Designing a nanobody against a Miniimonas NTF2 family protein

The target, a nuclear transport factor 2 family protein from Miniimonas (possibly one domain of it): MIEPSGTASLHEAESAFQVAFRTGDVVALEEILHPDVRYVGPDGITVDRAADLAARRSGVLVLDEVVELDREVQVFGPVGVSRVLLHLAGSVSGQPIDATLIYTRTWQWVEGRWIVVAAHASLGAVGSQVQAA

The starting nanobody: QVQLVESGGGLVQAGGSLRLSCAASESLSSIYKMGWFRQAPGPEREFVATILLEKDRTYYRNSVKGRFTISRDNAKNTVYLQMNNMKPEDTAVYYCAADTGSDKYTAGGYDYWGQGTQVTVSS

Computed backbone of the complex, before any changes:
Amino acid sequence: MIEPSGTASLHEAESAFQVAFRTGDVVALEEILHPDVRYVGPDGITVDRAADLAARRSGVLVLDEVVELDREVQVFGPVGVSRVLLHLAGSVSGQPIDATLIYTRTWQWVEGRWIVVAAHASLGAVGSQVQAA
Amino acid sequence: QVQLVESGGGLVQAGGSLRLSCAASESLSSIYKMGWFRQAPGPEREFVATILLEKDRTYYRNSVKGRFTISRDNAKNTVYLQMNNMKPEDTAVYYCAADTGSDKYTAGGYDYWGQGTQVTVSS
């Protein structure tokens, strides 16, 4: 009998999601995101899966850099929560972004895998320092 | 497998300075990023600073910006945290962490951690 879930498997799922997230891998994202997922961005606007995938296919959202600064995961039976502090650089609708955000993702263990059922991003408590060189 | 050894912790008066060192067992060129974290008495470790070693880009917790500087010495395979104008709230065990990364398209946290060094700021 395969053990259904644990913190190690949630860490692996979060890492796989971040690869797809950073590279804009729509096929991988569609497999990891629940069809009814809702993402609330730092501006408070809600985005569904179709809109998120469309933004990536069309190049409306382009990420040049995704740097994970911190991560925490928690598992509550078939429910998982990951919280990651990410620095993002890229563009949204042609407007440059360079921001540090806290992403909270809620996961559900379903049929032997973790899927994302909700996500929220808020402005992080950290930011880039002016570089010495 | 990367081993990380912190040093430089100790007791300092408020307003004082302290420099932490984190020596890595491998060349810094083989490491994607290194960072400093701290844990005060209480439930949560918190992010302090990170350096992306290839790009030499740095990131800081807001409460330490302008007071703390992360830097590196490639010849010594060492990353530093210079802590100036220290406050009692900076008291914590400080941990060095490293992410070796497999390539620039792979996201990840920190895979290797040091044992920690105590920093105490008295007022």
């Amino acid at each position: 009998m395969i053990e259904p879930s644990g913190t190690a498997s949630l860490h692996e799922a979060e890492s796989a999601f971040q690869v797809a997230f950073r590279t804009g891998d729509v096929v991988a994202l569609e497999e990891i995101l629940h069809p009814d997922v809702r993402y609330v961005g730092p501006d408070g606007i809600t985005v569904d899966r179709a809109a998120d995938l469309a933004a990536r296919r069309s190049g409306v959202l382009v990420l040049d850099e995704v740097v994970e600064l911190d991560r925490e995961v928690q598992v509550f039976g078939p429910v998982g929560v990951s919280r990651v502090l990410l620095h993002l650089a890229g563009s949204v609708s042609g407007q440059p972004i360079d921001a540090t955000l806290i992403y909270t993702r809620t996961w559900q263990w379903v049929e032997g895998r973790w899927i994302v059922v909700a996500a929220h991003a808020s402005l992080g408590a950290v930011g880039s320092q002016v570089q010495a060189a | 497998q990367v081993q990380l050894v912190e040093s430089g912790g100790g007791l300092v008066q408020a307003g004082g300075s302290l420099r932490l060192s984190c020596a890595a067992s491998e060349s810094l060129s083989s490491i994607y990023k290194m960072g400093w974290f701290r844990q005060a008495p209480g439930p949560e470790r918190e992010f302090v600073a990170t350096i992306l070693l290839e790009k030499d880009r740095t990131y800081y917790r807001n409460s330490v910006k302008g007071r703390f500087t992360i830097s590196r010495d490639n010849a010594k395979n060492t990353v530093y945290l210079q802590m100036n104008n220290m406050k009692p709230e900076d008291t914590a065990v400080y941990y060095c962490a490293a992410d070796t990364g497999s390539d620039k398209y792979t996201a990840g946290g920190y895979d290797y951690w040091g044992q920690g060094t105590q920093v105490t700021v008295s007022s």

The site spans a target helix around Q18 and R22, a strand from E65 to E72, neighbouring L85 and H87, and a stretch near the chain's end. The strand mixes acidic side chains with nonpolar V67 and L69. The binder meets the site with its framework and all three CDR loops. Numbering is sequential along each chain, not by an antibody scheme.

Nothing here is measured: every structure and outcome is a computed prediction. Each step makes replacements in the reference, the best binder so far, and is compared with it.

Problem: Is L to I at position 52, in CDR2, likely to make the binder stickier?

Solution: No, likely far less sticky. Binder L52 rests against target V67, and with isoleucine no reliable complex is found. Both residues are nonpolar and equal in size, but isoleucine branches closer to the backbone, so shape may matter here. The reference stays.

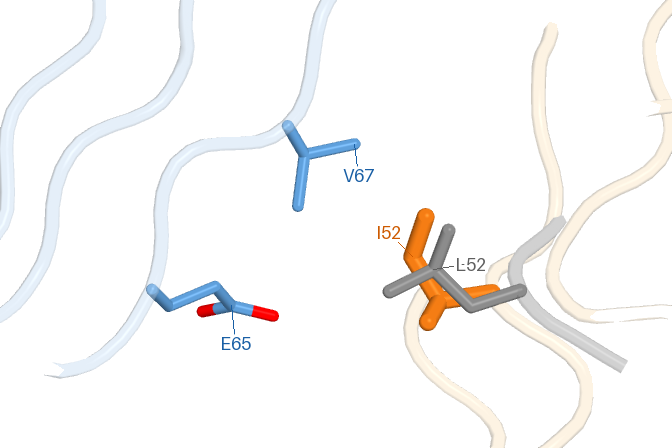
L to I at position 52 near target E65 and V67, with the old side chain gray, the new one orange and target residues blue. Throughout, dashed lines are the polar contacts of just the one model drawn; the text goes by what most predictions agree on, which may be fewer bonds.

Problem: Is the variant with L to Y at position 52 and K to L at position 104 predicted to bind better, worse or the same?

Solution: Far worse, with no dependable binding pose, so neither is kept. Binder K104, in CDR3, has no lasting target contact to lose. That makes the bulky ring facing target V67 the likelier cause, though the two are not separated.

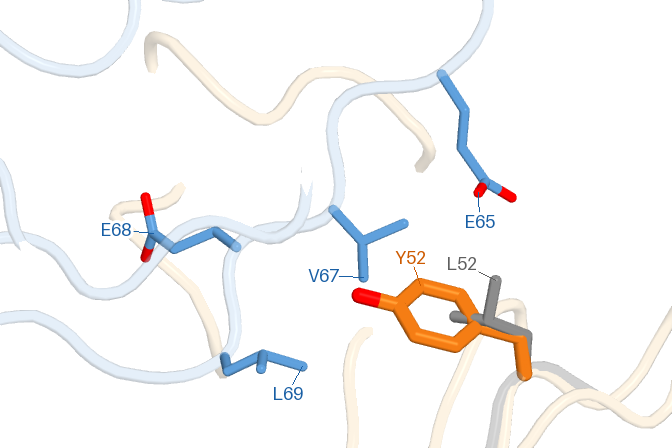
L to Y at position 52, laid onto the earlier pose, with target E65, V67, E68 and L69.

Problem: Do K to R at position 55 and Y to K at position 59, both in CDR2, tend to improve or spoil predicted binding?

Solution: They spoil it badly, leaving the pose uncertain, and are dropped. Binder K55 forms a salt bridge with target E65, which arginine could in principle preserve. Binder Y59 lies against target L69, H87 and S128, and a flexible, charged lysine is probably a poor substitute for its ring.

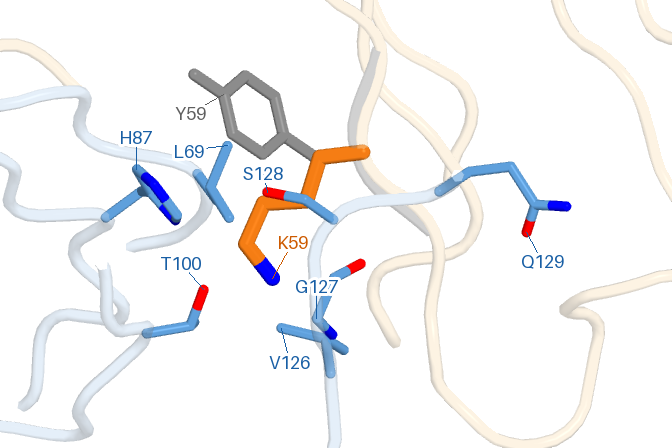
Y to K at position 59, laid onto the earlier pose, with target residues including L69, H87 and S128.

Problem: Are K to L at position 55 and T to R at position 106 likely to make the binder stickier?

Solution: No, likely less sticky, so the reference stays. Leucine cannot pair with target E65 and only grazes it. In CDR3, position 106 goes from brushing target R22 to hydrogen bonding with it through the backbone, and binder R57 gains a salt bridge to target D98. However, binder K33 loses its hydrogen bond to the target E68 backbone, binder R45 its salt bridge to target D70, and binder Y60 its packing on target Q129. Weaker anchoring along the acidic strand may outweigh the gains.

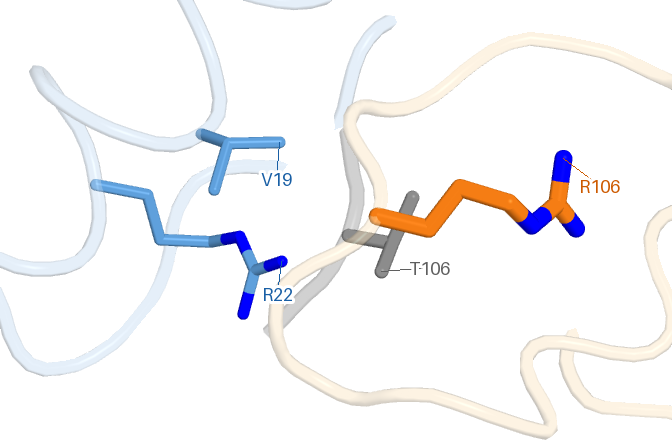
T to R at position 106, with target V19 and R22.

Problem: With K to H at position 33 and T to N at position 58, is predicted binding better, worse or the same?

Solution: Far worse; the variant finds no convincing placement and is set aside. Binder K33, in CDR1, hydrogen bonds to the target E68 backbone, while binder T58, in CDR2, only skims target S128 and Q129. Histidine, shorter and mostly uncharged, may fail to reach the strand, but either replacement could contribute.

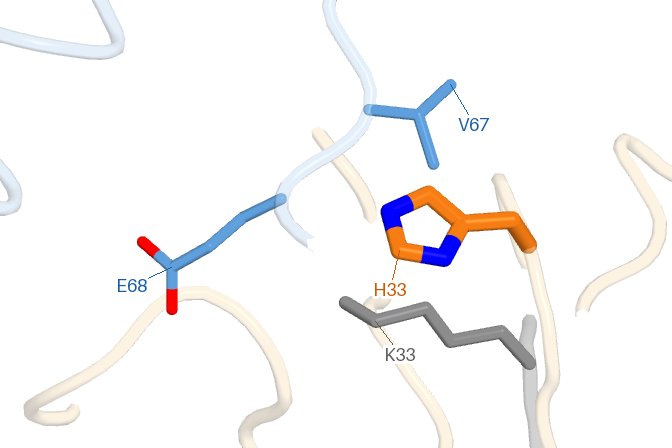
K to H at position 33, with target V67 and E68.

Problem: Does G to F at position 108, in CDR3, tend to improve or spoil predicted binding?

Solution: It spoils it badly, and no trustworthy pose remains. Binder G108 sits at the edge of contact with target Q18, E68 and R71. A large nonpolar ring may fit poorly among these polar groups, or may disturb the loop. Glycine stays.

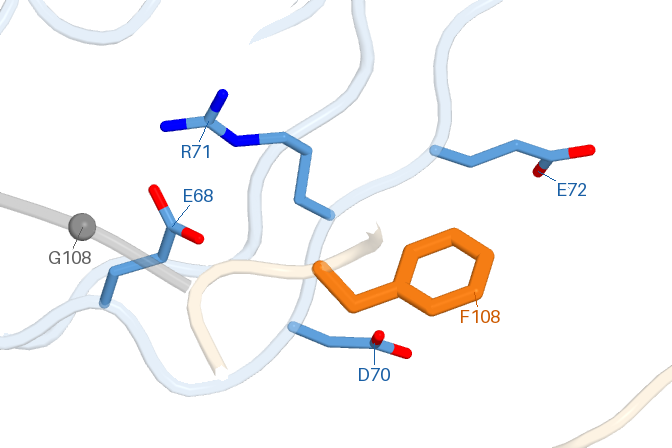
G to F at position 108, laid onto the earlier pose, with target E68, D70, R71 and E72.

Problem: Is G to P at position 109, in CDR3, likely to make the binder stickier?

Solution: Yes, likely stickier, and this becomes the reference. The glycine backbone hydrogen bonds to target E68; proline instead packs against target E68, D70 and R71. Binder Y60 also loses its backbone bond to target G127. The added surface and a stiffer loop plausibly repay these losses.

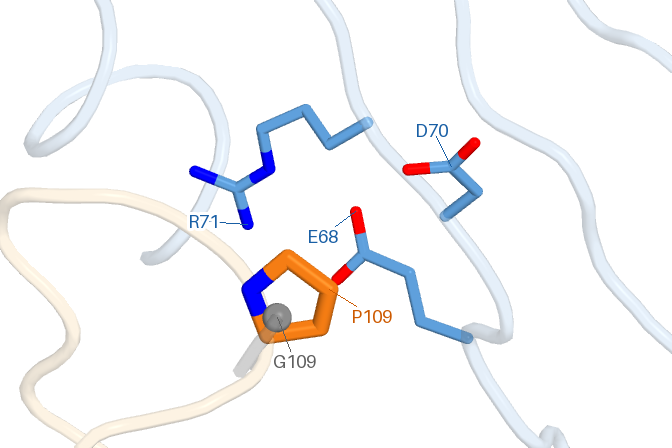
G to P at position 109, with target E68, D70 and R71.

Problem: Take M to I at position 34, T to G at position 50, D to G at position 56 and A to N at position 107. Is predicted binding better, worse or the same?

Solution: Better, and all four carry forward. Position 34, in CDR1, stays out of steady contact. In CDR2, position 50 gives up packing on target L69, and position 56 begins to brush target Q131. Position 107, in CDR3, grazes target H11 both before and after. Binder Y60 regains its backbone bond to target G127, but the contacts do not clearly explain the gain or credit any one replacement.

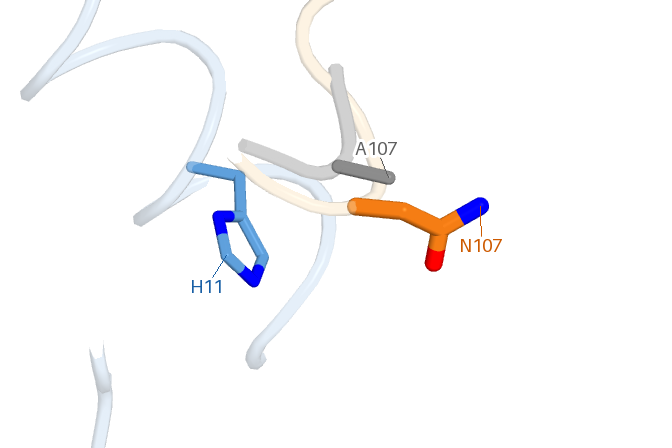
A to N at position 107, with target H11.

Problem: Do G to R at position 101 and G to H at position 108, both in CDR3, tend to improve or spoil predicted binding?

Solution: They tend to spoil it, and are not kept. Position 101 makes no steady contact either way. Binder G108 now has a backbone hydrogen bond to target H11, which histidine trades for faint contact with target D70 and R71. Binder R57 gains packing on target S128. The lost bond or an altered loop shape could be responsible.

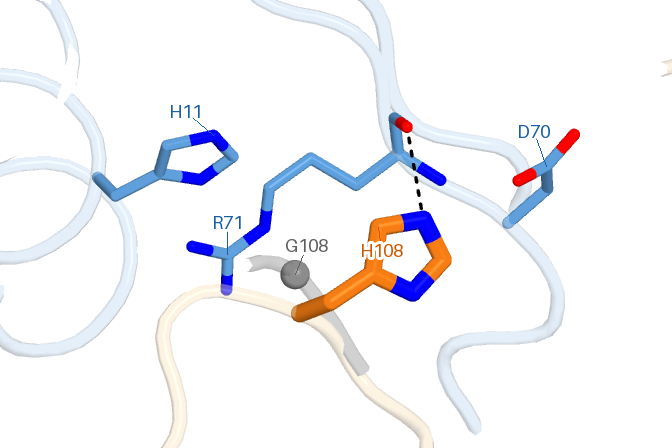
G to H at position 108, with target H11, D70 and R71.

Problem: Are Y to H at position 59 and Y to S at position 110 likely to make the binder stickier?

Solution: No, likely far less sticky, with no settled pose. Both binder tyrosines cover target L69. Y59 also hydrogen bonds to target H87, and Y110, in CDR3, to the target L69 backbone. Smaller residues probably leave this nonpolar spot poorly covered. The reference stays.

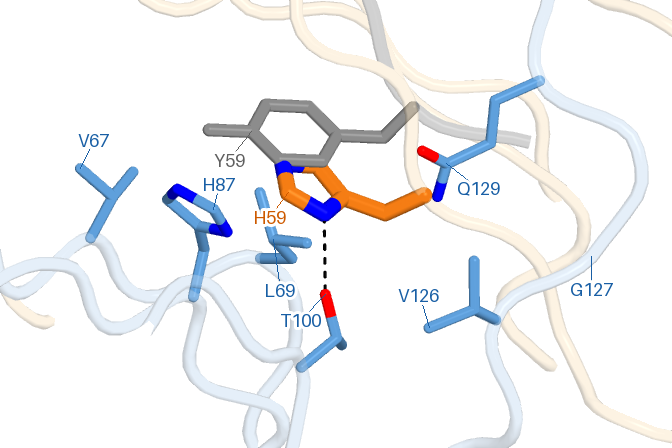
Y to H at position 59, with target residues including V67, L69 and H87.

Problem: Take L to H at position 52, G to S at position 56, Y to W at position 105 and Y to F at position 110. Is predicted binding better, worse or the same?

Solution: Far worse; no credible complex emerges and all are dropped. Histidine puts a polar ring where leucine meets target V67, and phenylalanine lacks the hydroxyl for bonding to the target L69 backbone. Tryptophan enlarges the CDR3 ring resting on target S15, while serine replaces a glycine that just brushes target Q131. The blame cannot be divided.

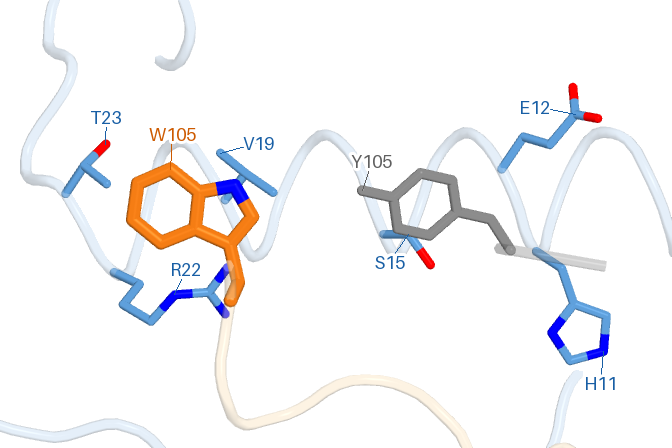
Y to W at position 105, laid onto the earlier pose, with target residues including S15, V19 and R22.

Problem: Do R to H at position 57, Y to F at position 105, G to P at position 108 and Y to L at position 110 tend to improve or spoil predicted binding?

Solution: They spoil it badly, so none is kept. Binder F105 extends its packing from target S15 to A16 and V19, and binder P108 packs against target H11 in place of a hydrogen bond. But binder positions 57 and 55 both lose their salt bridges to target E65, binder L110 hardly reaches target L69, and binder P109 leaves target D70. Extra helix contact apparently cannot make up for a loosened hold on the strand.

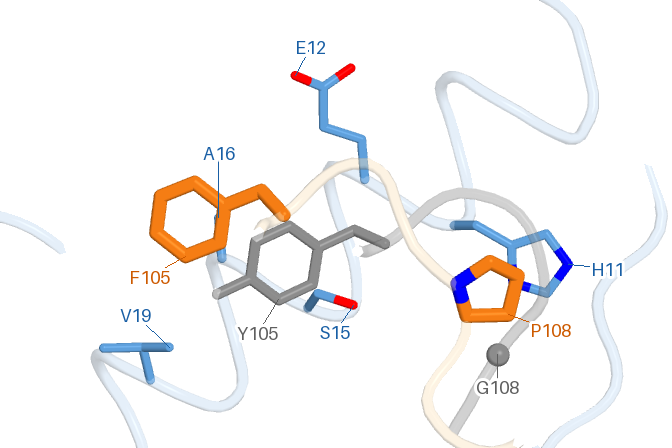
Y to F at position 105 and G to P at position 108, with the old binder laid onto the new pose, near target H11, S15, A16 and V19.

Problem: Are Y to M at position 32, in CDR1, and N to G at position 107 likely to make the binder stickier?

Solution: No, likely about unchanged, so the reference stays. Position 32 loses a faint contact with target V67, and position 107 shifts from grazing target H11 to grazing E68. Binder D103 gains a salt bridge to target R22, binder Y105 packs against that arginine, and binder T58 bonds to the target Q129 backbone. Binder P109 leaves target E68 and D70, so gains and losses may cancel.

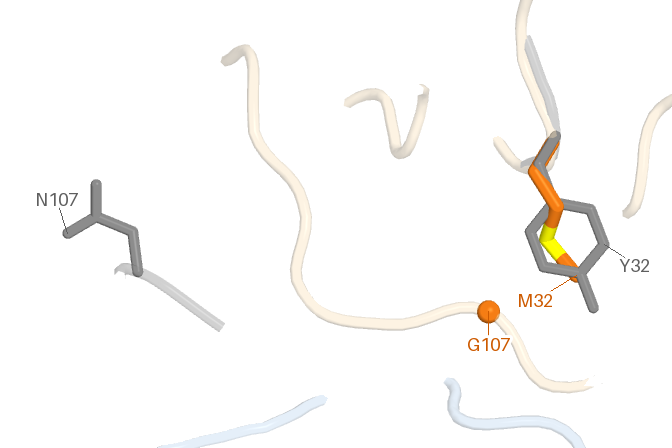
N to G at position 107 and Y to M at position 32, with the old binder laid onto the new pose and no target residue close enough to draw.

Problem: With Y to E at position 105 and G to H at position 108, is predicted binding better, worse or the same?

Solution: Better, and both enter the reference. Position 105 exchanges packing on target S15 for a salt bridge and a backbone hydrogen bond to target R22. Binder T106 now rests on target V19, while binder N107 bonds to target S15 and binder T58 to target Q129. Position 108 loses its bond to target H11, and binder P109 its packing on target E68 and D70. Since H108 also appears in an earlier variant that fares worse, the new charge pair is the likelier benefit, though it is not tested alone.

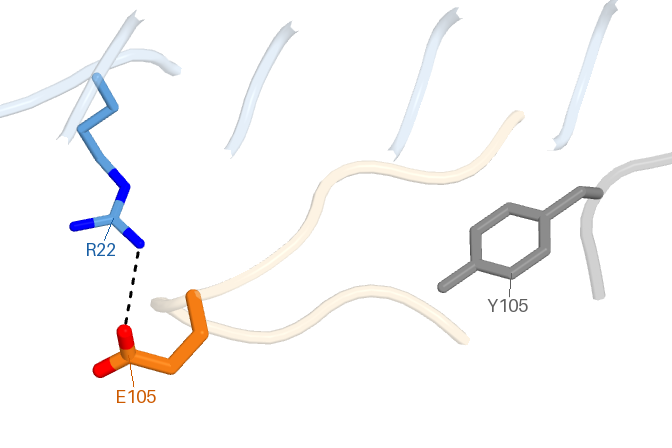
Y to E at position 105, with the old binder laid onto the new pose, beside target R22.

Problem: Does G to S at position 56 tend to improve or spoil predicted binding?

Solution: It seems to do neither, and glycine stays. Position 56 now shares a backbone-to-backbone hydrogen bond with target Q131, and serine preserves it. Such a bond needs no particular side chain, which may explain the tolerance.

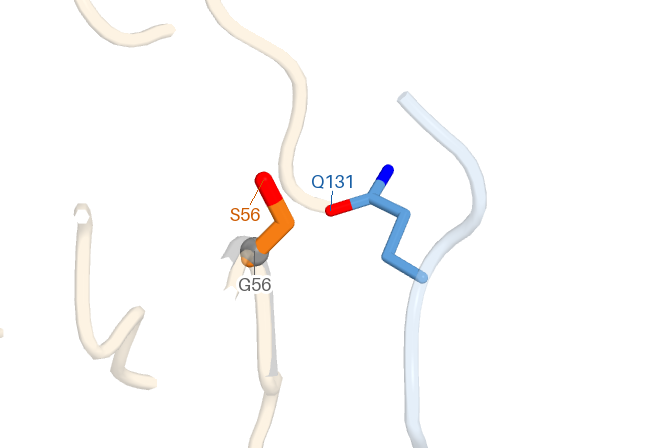
G to S at position 56, with target Q131.

Problem: Are G to P at position 56, E to D at position 105, N to S at position 107 and P to E at position 109 likely to make the binder stickier?

Solution: No, likely far less sticky, and all are dropped. Binder P56 keeps the bond to target Q131, and binder E109 gains a salt bridge to target R71 while leaving H11. But the shorter aspartate at 105 loses target R22, and binder T106 leaves target V19. Binder N107 hydrogen bonds to target S15, Q18, V66, E68 and R71, of which serine keeps only S15. Shortening these polar side chains probably unravels the CDR3 network, despite gains such as a backbone bond from binder K104 to target R22.

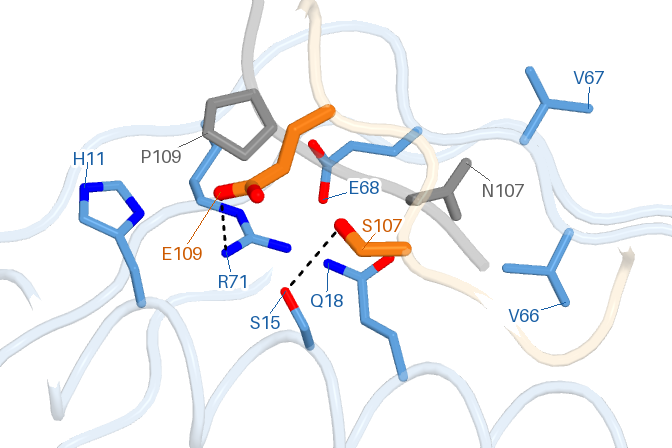
N to S at position 107 and P to E at position 109, with target residues including S15, Q18, E68 and R71.

The best design overall comes from the step that introduces E105 and H108, and also carries I34, G50, G56, N107 and P109. It is predicted to bind far better than the starting nanobody, with a confidently modelled interface.

Its sequence: QVQLVESGGGLVQAGGSLRLSCAASESLSSIYKIGWFRQAPGPEREFVAGILLEKGRTYYRNSVKGRFTISRDNAKNTVYLQMNNMKPEDTAVYYCAADTGSDKETNHPYDYWGQGTQVTVSS

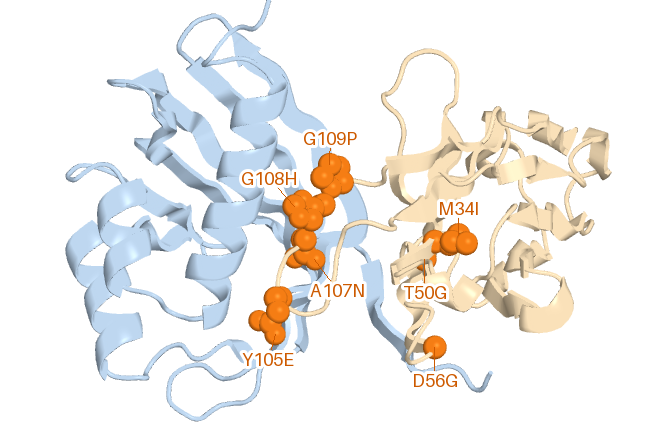
The final complex, with the target pale blue, the binder pale orange and side chains that differ from the start as orange spheres.

What does this target want from a binder? The predictions favor nonpolar cover for its strand: binder L52 on target V67, and binder F47, Y59 and Y110 around target L69, with the tyrosines also hydrogen bonding. They favor long, basic side chains along the acidic strand, with binder R57 at target E65, binder R45 at target D70 and binder K33 at the target E68 backbone. Binder positions 56, 58, 60 and 62 hold the target's tail largely through backbone bonds, and 56 accepts glycine or serine.

In CDR3, the predictions favor proline at 109, glutamate at 105 to reach target R22, and asparagine at 107 to link helix and strand, though only the proline is tested alone. They argue against isoleucine at 52 and phenylalanine at 108. Less certainly, because these come in combinations, they argue against rings at 52, giving up the basic residues at 33, 55 and 57, replacing the tyrosines at 59 and 110, and shortening E105 and N107.